Designing a minibinder against 7,8-dihydroneopterin aldolase

The target is 7,8-dihydroneopterin aldolase from Balneolaceae: METLTLKSIRLKGYHGYYEEEREQGNDFEVDIIFSADLRKAGETDQLEDTIDYQEVLAIIKKVMNGPSLNLIETLAKRIGDQLFEQFSAVSSLKVSVRKLQPPLDVETAYSEITMRWQR

Starting binder: NDPLEAGLNPRDRRKYRKLRRMRRRSKRRVQEYESGEKATTDRQYQFVIMLIRSYKRRMQKLLQ

The two are predicted to dock like this:
């Protein structure tokens, strides 16, 4: 099983628990790690034999540009559920969502949730 | 007019101006809460206070 990673996908989203937070928006990063048999794609050099990044980004954008959600756990779960449903050949999936520069009383680079899917 | 931004390179100046704008917006929201113009809870109010502090800290870091 090979791993295919989309790392540090940067998006602005209007997600957060607090009203002002949802109105101003936050910067997010998303990491996606697929575990799948990708050896055939390495042999054929054909897009249909791999995981199409444009389809992955479309799902991520649909969630992140969608209606406001409160928690990064919810963002990660929705992204992962949809990715795992769409890419049935994937044996496992790891999704990380980071909220950058959370407004805490101590300097904090981000808060992060990581969730996993397994067949 | 903010003389502190004069020494920043163009990229950092753009970041500084964005942070200043967001901090000003948050300060206006606090004024609305304190005047009663907008209803709030203790948690929402304290969050916006924390947001103002976060923007100030990030602006100061750019000036270093």
């Amino acid at each position: 099983m090979e791993t295919l990673t989309l790392k540090s996908i940067r998006l602005k989203g209007y997600h957060g628990y607090y009203e002002e937070e949802r109105e101003q928006g936050n910067d997010f990063e998303v990491d996606i790690i697929f575990s799948a048999d990708l050896r055939k794609a390495g042999e054929t050099d054909q897009l249909e034999d791999t995981i199409d990044y444009q389809e992955v980004l479309a799902i991520i954008k649909k969630v992140m540009n969608g209606p406001s959600l409160n928690l990064i756990e919810t963002l990660a779960k929705r992204i992962g559920d949809q990715l795992f449903e769409q890419f049935s050949a994937v044996s496992s999936l790891k999704v990380s969502v980071r909220k950058l520069q959370p407004p805490l009383d101590v300097e904090t680079a981000y808060s992060e949730i990581t969730m996993r899917w397994q067949r | 007019n903010d003389p502190l931004e004069a020494g920043l390179n163009p990229r950092d100046r753009r970041k500084y101006r964005k942070l200043r704008r967001m901090r000003r917006r948050s300060k206006r929201r606090v004024q609305e809460y304190e005047s009663g113009e907008k209803a709030t809870t203790d948690r929402q109010y304290q969050f916006v206070i924390m947001l103002i502090r976060s923007y100030k800290r990030r602006m100061q870091k750019l000036l270093q």

Every structure and binding outcome here comes from computation rather than measurement.

Is changing the starting binder's phenylalanine 47 to alanine and leucine 51 to isoleucine expected to enhance or reduce affinity?

Prediction: Neither, so the starting binder remains the template, the best design so far, on which the next variant is built. Phe47 lies against target Tyr18, Glu21 and Pro103, whereas Ala47 reaches only Tyr18. Ile51 keeps leucine's contacts with target Glu20 and Pro103. The contacts do not explain why losing the ring is tolerated.

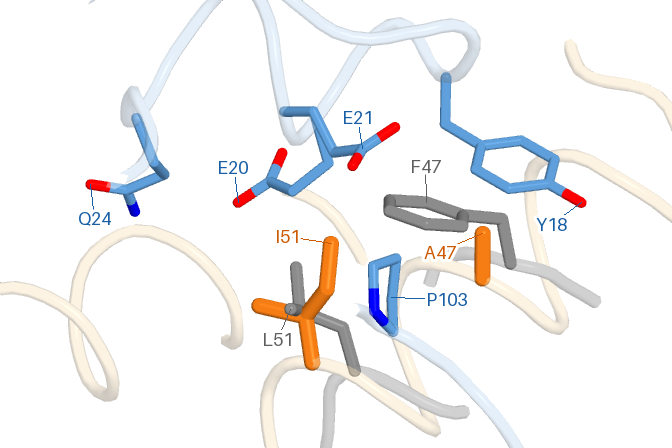
Phenylalanine 47 to alanine and leucine 51 to isoleucine, with old side chains gray, new ones orange, and target residues including Tyr18, Glu20 and Pro103 blue. Throughout, dashed lines are the polar contacts of just the one model drawn; the description keeps to bonds found in a majority of the models.

Is a colleague right to expect poorer binding from lysine 38 to arginine with serine 54 to histidine?

Prediction: No, modelled binding is stronger, and this variant becomes the template. Arg38 keeps lysine's salt bridge to target Glu19 and adds Glu23, perhaps because its broad charged group can span neighboring acids. His54, like serine, rests on target Pro103. Either replacement could supply the gain.

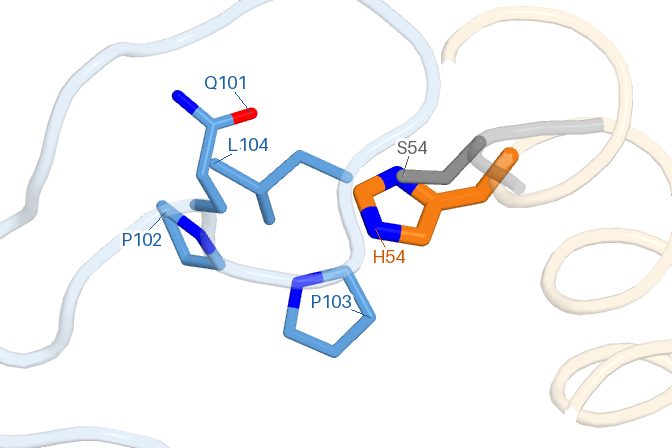
Serine 54 to histidine, beside target Gln101 through Leu104.

If built, would a variant with glutamine 44 to phenylalanine and valine 48 to asparagine beat the template?

Prediction: Probably not; it would fall short. Phe44 lies against target Tyr17 and Tyr18 but gives up glutamine's hydrogen bond to the Glu19 backbone. Asn48 keeps valine's contact with target Glu20 and adds a hydrogen bond, while binder Arg25 loses its salt bridge there. The lost polar contacts may outweigh the gains.

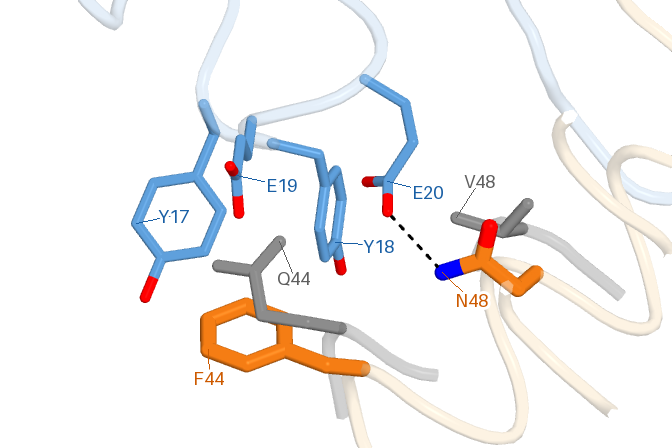
Glutamine 44 to phenylalanine and valine 48 to asparagine, beside target Tyr17 through Glu20.

Should we expect phenylalanine 47 to proline with histidine 54 to tyrosine to raise or lower affinity?

Prediction: Lower it greatly, with no reliable bound arrangement. Both original rings touch target Pro103. Proline may distort the binder's third helix, although its effect cannot be separated from tyrosine's.

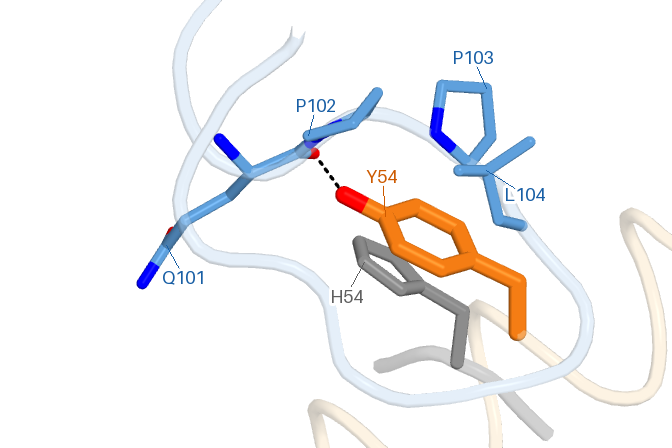
Histidine 54 to tyrosine, beside target Gln101 through Leu104.

Does changing methionine 50 to alanine and arginine 58 to serine weaken predicted binding, as a colleague thinks?

Prediction: Yes. Met50 stretches across target Pro103, Leu104 and Asp105, while Ala50 only grazes Pro103. Ser58 loses arginine's contact with target Gln101. Both new side chains seem too short to cover this loop.

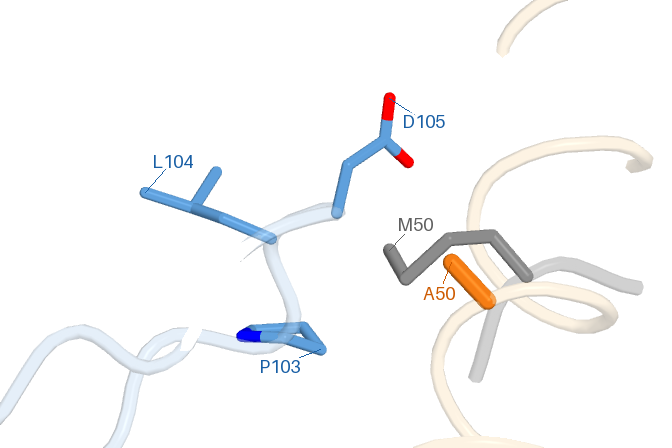
Methionine 50 to alanine, beside target Pro103, Leu104 and Asp105.

Would leucine 51 to valine with arginine 58 to glutamine outperform the template?

Prediction: Probably not; weaker binding is expected. Val51 settles on target Pro103, which leucine only brushes in this template, and Gln58 trades packing on target Gln101 for hydrogen bonds to Gln101 and Glu107. However, binder Arg25 loses its salt bridges to target Glu20 and Glu23, which may cost more.

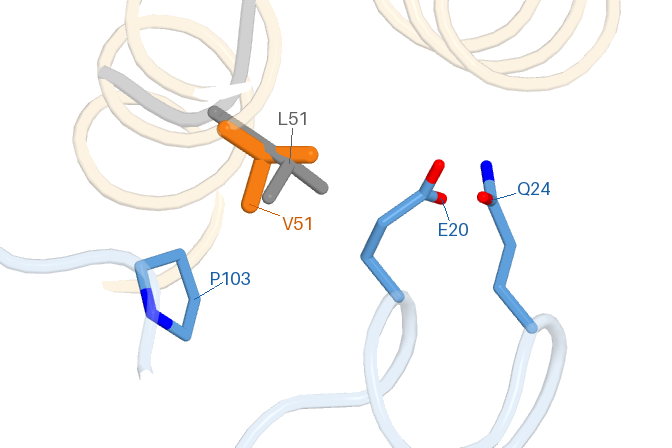
Leucine 51 to valine, beside target Glu20, Gln24 and Pro103.

Is lysine 18 to arginine with arginine 29 to valine expected to help or hurt affinity?

Prediction: Neither, and the template stays. Binder position 18 loses its salt bridge to target Asp27, and position 29 loses those to target Glu19, Glu20 and Glu23. New packing by binder Arg25, Gln44 and Leu51 may compensate, but the contacts leave the tie largely unexplained.

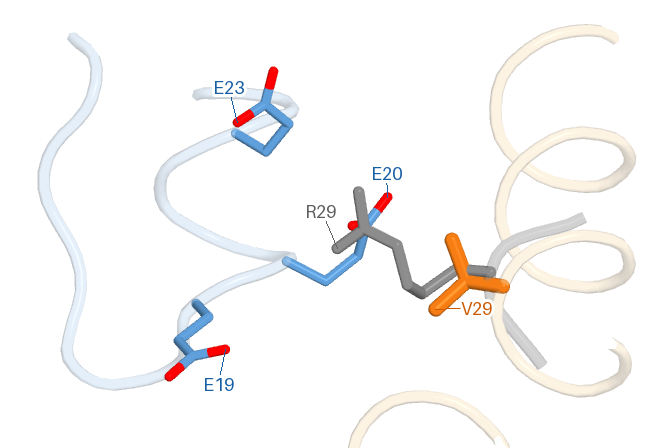
Arginine 29 to valine, beside target Glu19, Glu20 and Glu23.

Is a colleague justified in expecting weaker binding from arginine 29 to aspartate with arginine 43 to tyrosine?

Prediction: Yes, far weaker, and no dependable complex emerges. In the template, Arg43 packs against and hydrogen bonds to target Tyr18, while Arg29 faces the target's glutamates. Since neutral valine is tolerated at 29, repulsion of aspartate is plausible, though Tyr43 may contribute.

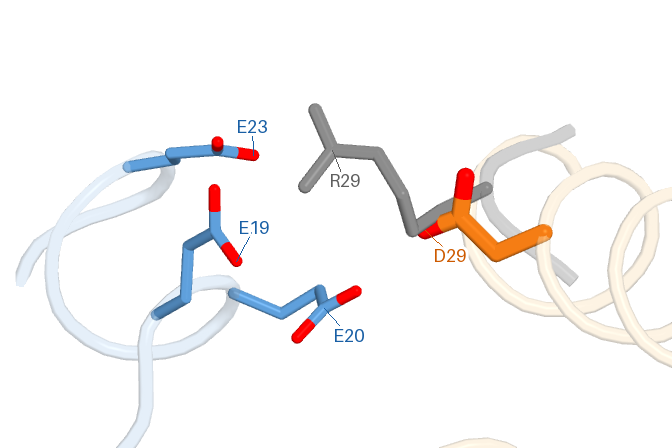
Arginine 29 to aspartate, beside target Glu19, Glu20 and Glu23.

Would a binder built with methionine 22 to histidine and phenylalanine 47 to methionine beat the template?

Prediction: Probably not; it would fall far short. The template's Met22 touches target Gln24, and its Phe47 spans target Tyr18, Glu21 and Pro103. The variant cannot be placed reliably, so contacts cannot identify the cause.

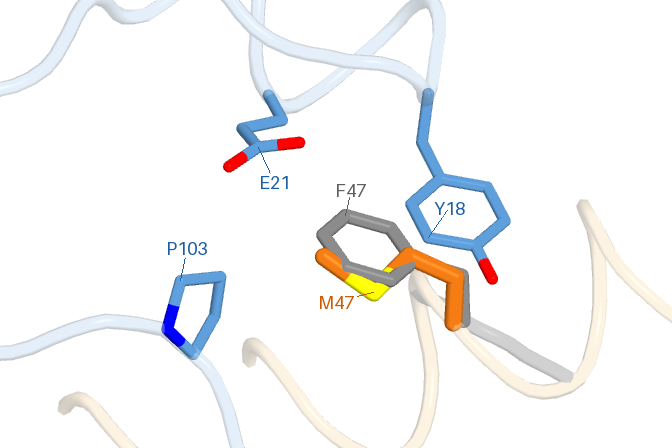
Phenylalanine 47 to methionine, beside target Tyr18, Glu21 and Pro103.

Is affinity expected to rise or fall with arginine 43 to tryptophan and phenylalanine 47 to tryptophan?

Prediction: It falls. Trp47 keeps phenylalanine's partners and adds target Glu20, but Trp43 loses arginine's hydrogen bond to target Tyr18 and hardly reaches it. Extra aromatic bulk apparently does not make up for that.

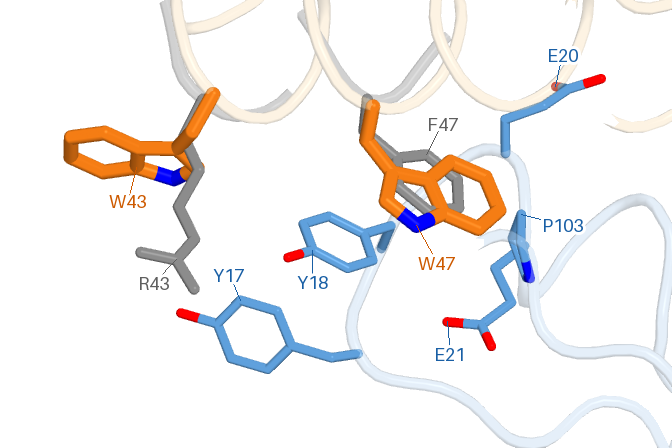
Arginine 43 to tryptophan and phenylalanine 47 to tryptophan, beside target Tyr18, Glu21 and Pro103.

Would you agree with a colleague that methionine 22 to serine with serine 26 to asparagine should bind more poorly?

Prediction: Yes, modelled binding weakens. Asn26 preserves the hydrogen bond to target Gln24, but Ser22 loses methionine's hold on that residue. Binder Arg25 also loses its salt bridges to target Glu20 and Glu23, another possible cause.

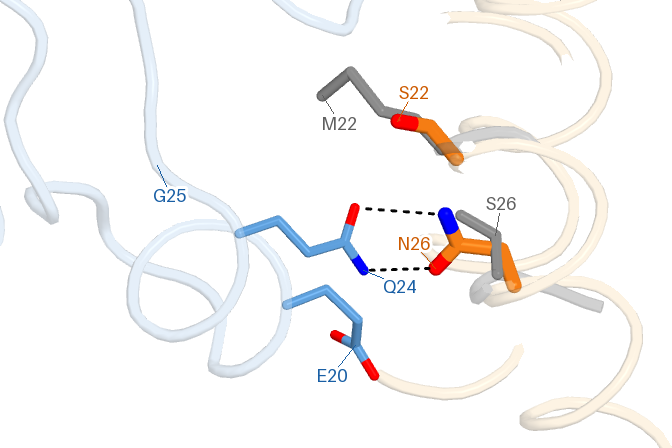
Methionine 22 to serine and serine 26 to asparagine, beside target Glu20, Gln24 and Gly25.

Would glutamine 44 to lysine with leucine 51 to histidine improve on the template?

Prediction: Probably not; it fares far worse, with no trustworthy placement on the target. Lysine may be unable to reproduce glutamine's hydrogen bond to the target's Glu19 backbone, and histidine may fit poorly where leucine skims target Glu20, Gln24 and Pro103.

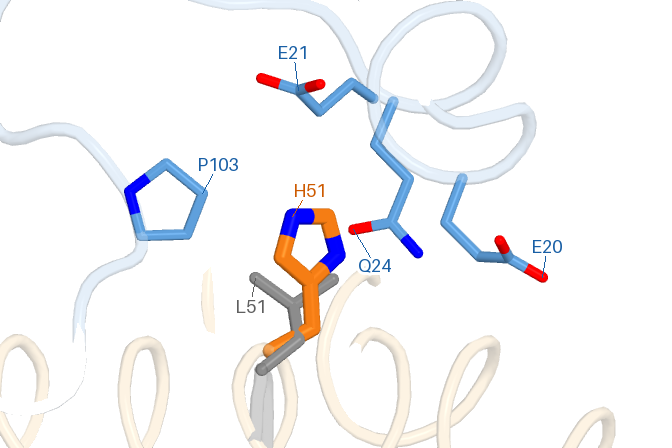
Leucine 51 to histidine, beside target Glu20, Gln24 and Pro103.

Is methionine 22 to lysine with glutamine 44 to glutamate expected to enhance or reduce affinity?

Prediction: Enhance it, and both replacements enter the template. Lys22 touches target Gln24 more lightly than methionine does. Glu44 keeps the hydrogen bond to the target backbone at Glu19 and adds one at Glu20. A carboxylate readily accepts hydrogen bonds from backbone NH groups, which may outweigh repulsion from Glu19, though neither replacement is tested alone.

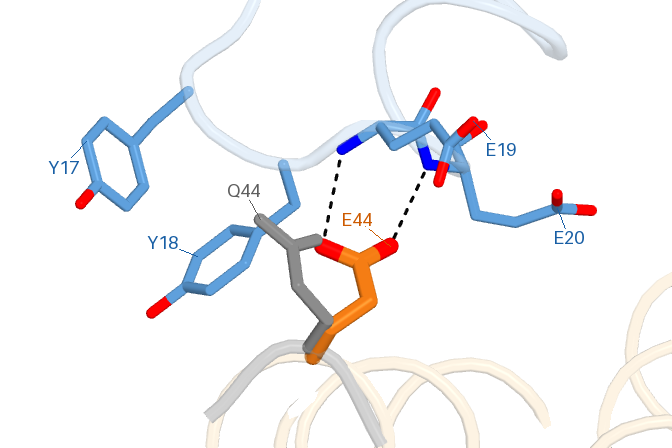
Glutamine 44 to glutamate, beside target Tyr17 through Glu20.

Is a colleague right that lysine 22 to asparagine with glutamate 44 to lysine should weaken binding?

Prediction: Yes, by a wide margin. Asn22 sits more firmly on target Gln24, but Lys44 loses glutamate's packing and backbone hydrogen bonds. Binder Arg25 and Arg38 also lose salt bridges. Even beside an acidic patch, position 44 seems to need a hydrogen bond acceptor more than a positive charge.

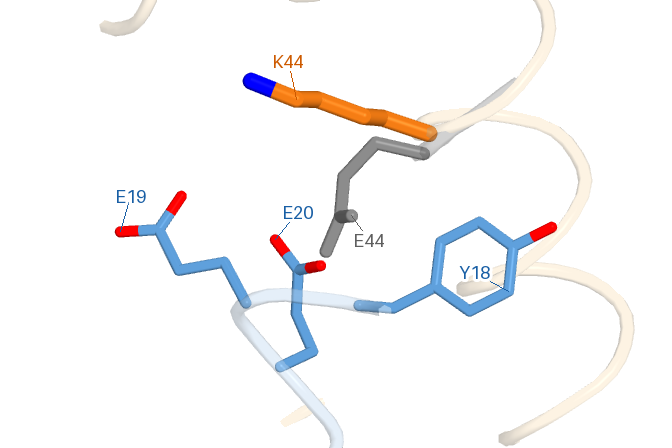
Glutamate 44 to lysine, beside target Tyr18, Glu19 and Glu20.

If made, would a variant with phenylalanine 47 to histidine and leucine 51 to asparagine surpass the template?

Prediction: Probably not; it would trail badly, and its bound position is uncertain. Phe47 and Leu51 both cover target Pro103 in the template, and polar side chains may suit that nonpolar ring poorly.

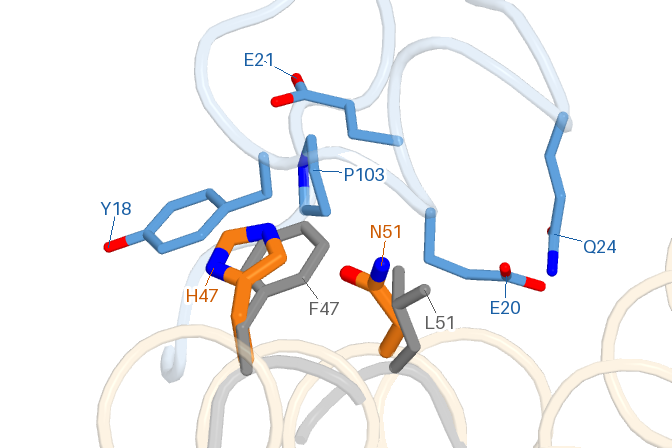
Phenylalanine 47 to histidine and leucine 51 to asparagine, laid onto the template's pose beside target Tyr18, Glu20 and Pro103.

Should arginine 25 to tyrosine with phenylalanine 47 to methionine increase or decrease predicted affinity?

Prediction: Decrease it sharply. Met47 keeps phenylalanine's partners. Tyr25 touches target Glu20 and Gln24 and hydrogen bonds to Glu23, but cannot form arginine's salt bridges. Lost charge is a plausible cause, although both variants containing Met47 fare badly.

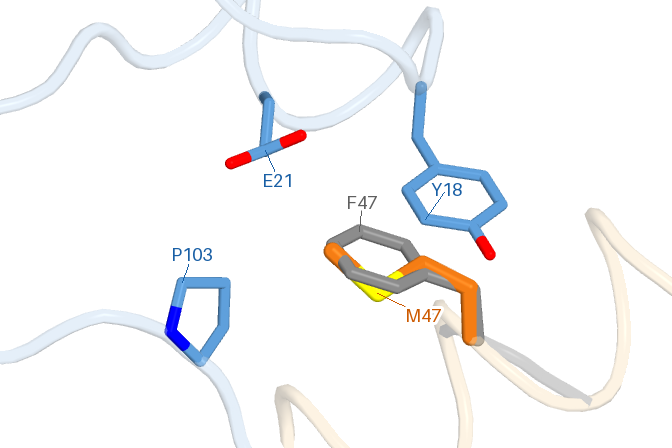
Phenylalanine 47 to methionine, beside target Tyr18, Glu21 and Pro103.

Does arginine 25 to lysine with tyrosine 55 to leucine impair predicted binding, as a colleague suspects?

Prediction: No, it improves, and this variant becomes the template. Lys25 retains the salt bridges to target Glu20 and Glu23 without arginine's packing on Gln24. Leu55 loses tyrosine's hydrogen bond to Gln24 and scarcely touches it, while binder Lys22 gains packing and a backbone hydrogen bond there. The smaller side chains may allow a better fit around Gln24.

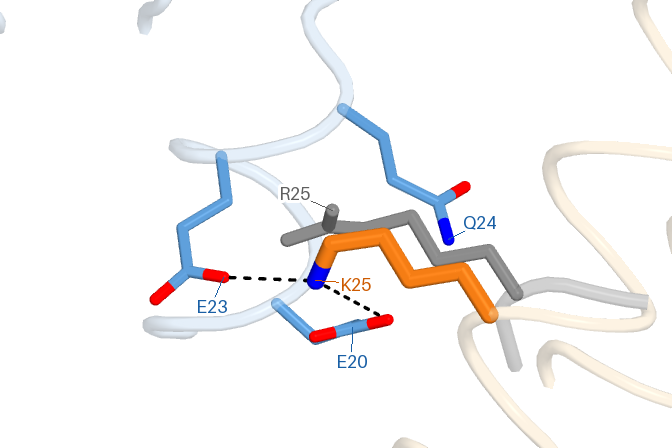
Arginine 25 to lysine, beside target Glu20, Glu23 and Gln24.

Would leucine 51 to tryptophan with arginine 58 to asparagine beat the template?

Prediction: Probably not; much weaker binding is expected. Trp51 reaches beyond leucine's partner, target Glu20, to Glu21, Gln24 and Pro103, but binder Lys25 loses its salt bridges. Asn58 gives up most of arginine's contact with target Gln101. The large ring may disturb neighboring interactions while the shorter Asn58 loosens the loop contact.

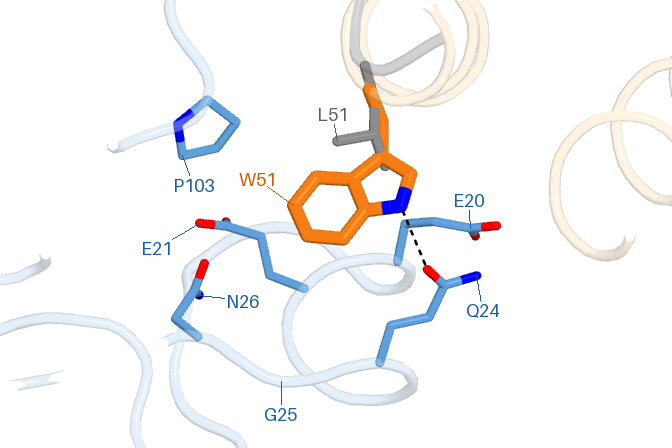
Leucine 51 to tryptophan, beside target Glu20, Glu21, Gln24 and Pro103.

Is arginine 43 to lysine with phenylalanine 47 to asparagine expected to strengthen or weaken binding?

Prediction: Weaken it greatly. Lys43 only grazes target Tyr18, where arginine lies snugly. Asn47 keeps Tyr18 but loses target Glu21 and Pro103. Alanine loses the same contacts in a tolerated variant, so asparagine's polarity, Lys43 or the changed template may make the difference.

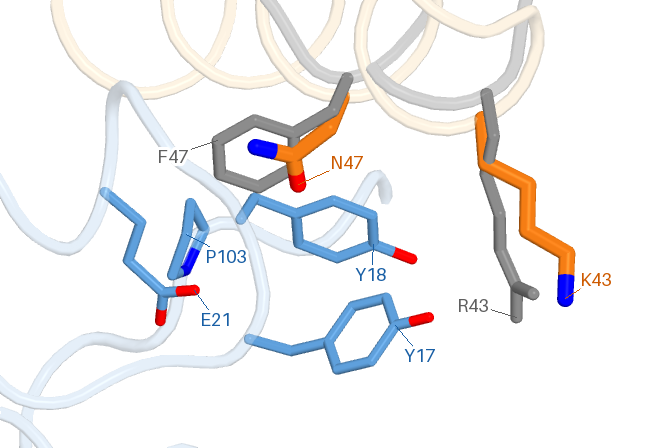
Arginine 43 to lysine and phenylalanine 47 to asparagine, beside target Tyr18, Glu21 and Pro103.

The best design overall carries methionine 22 to lysine, arginine 25 to lysine, lysine 38 to arginine, glutamine 44 to glutamate, serine 54 to histidine and tyrosine 55 to leucine. It is predicted to bind far better than the start, with a confidently modelled interface.

Final binder: NDPLEAGLNPRDRRKYRKLRRKRRKSKRRVQEYESGERATTDREYQFVIMLIRHLKRRMQKLLQ

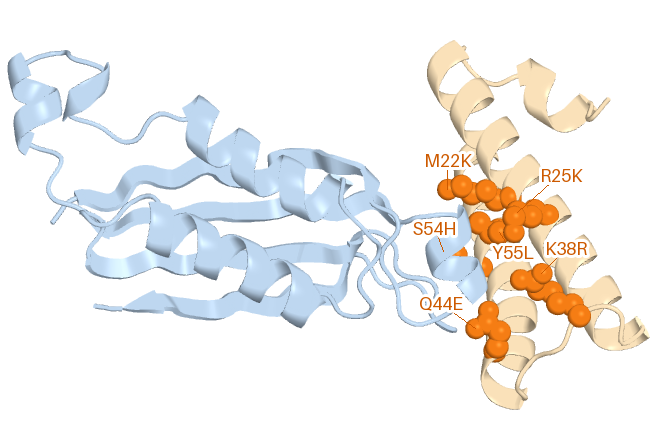
The final complex, with the target pale blue, the binder pale orange and the replaced side chains as orange spheres.

Against the target's Glu19, Glu20 and Glu23, the predictions favor positive side chains at binder positions 25, 29 and 38. Every variant that loses the salt bridge from 25 to Glu20 fares worse, whereas the bridges from 29 and 38 appear more dispensable. Binder position 44 does best with an acceptor for the target backbone, such as glutamate, while Lys22 and Ser26 hold target Gln24.

Across target Tyr18 and the loop around Pro103, the predictions favor packing by binder Arg43, Phe47, Met50 and His54, with a medium nonpolar residue at 51 and the long Arg58 reaching target Gln101. They discourage aspartate at 29, lysine or phenylalanine at 44, proline, methionine or polar residues at 47, and polar or very bulky residues at 51. Because replacements come in pairs, each preference for a single position remains an inference.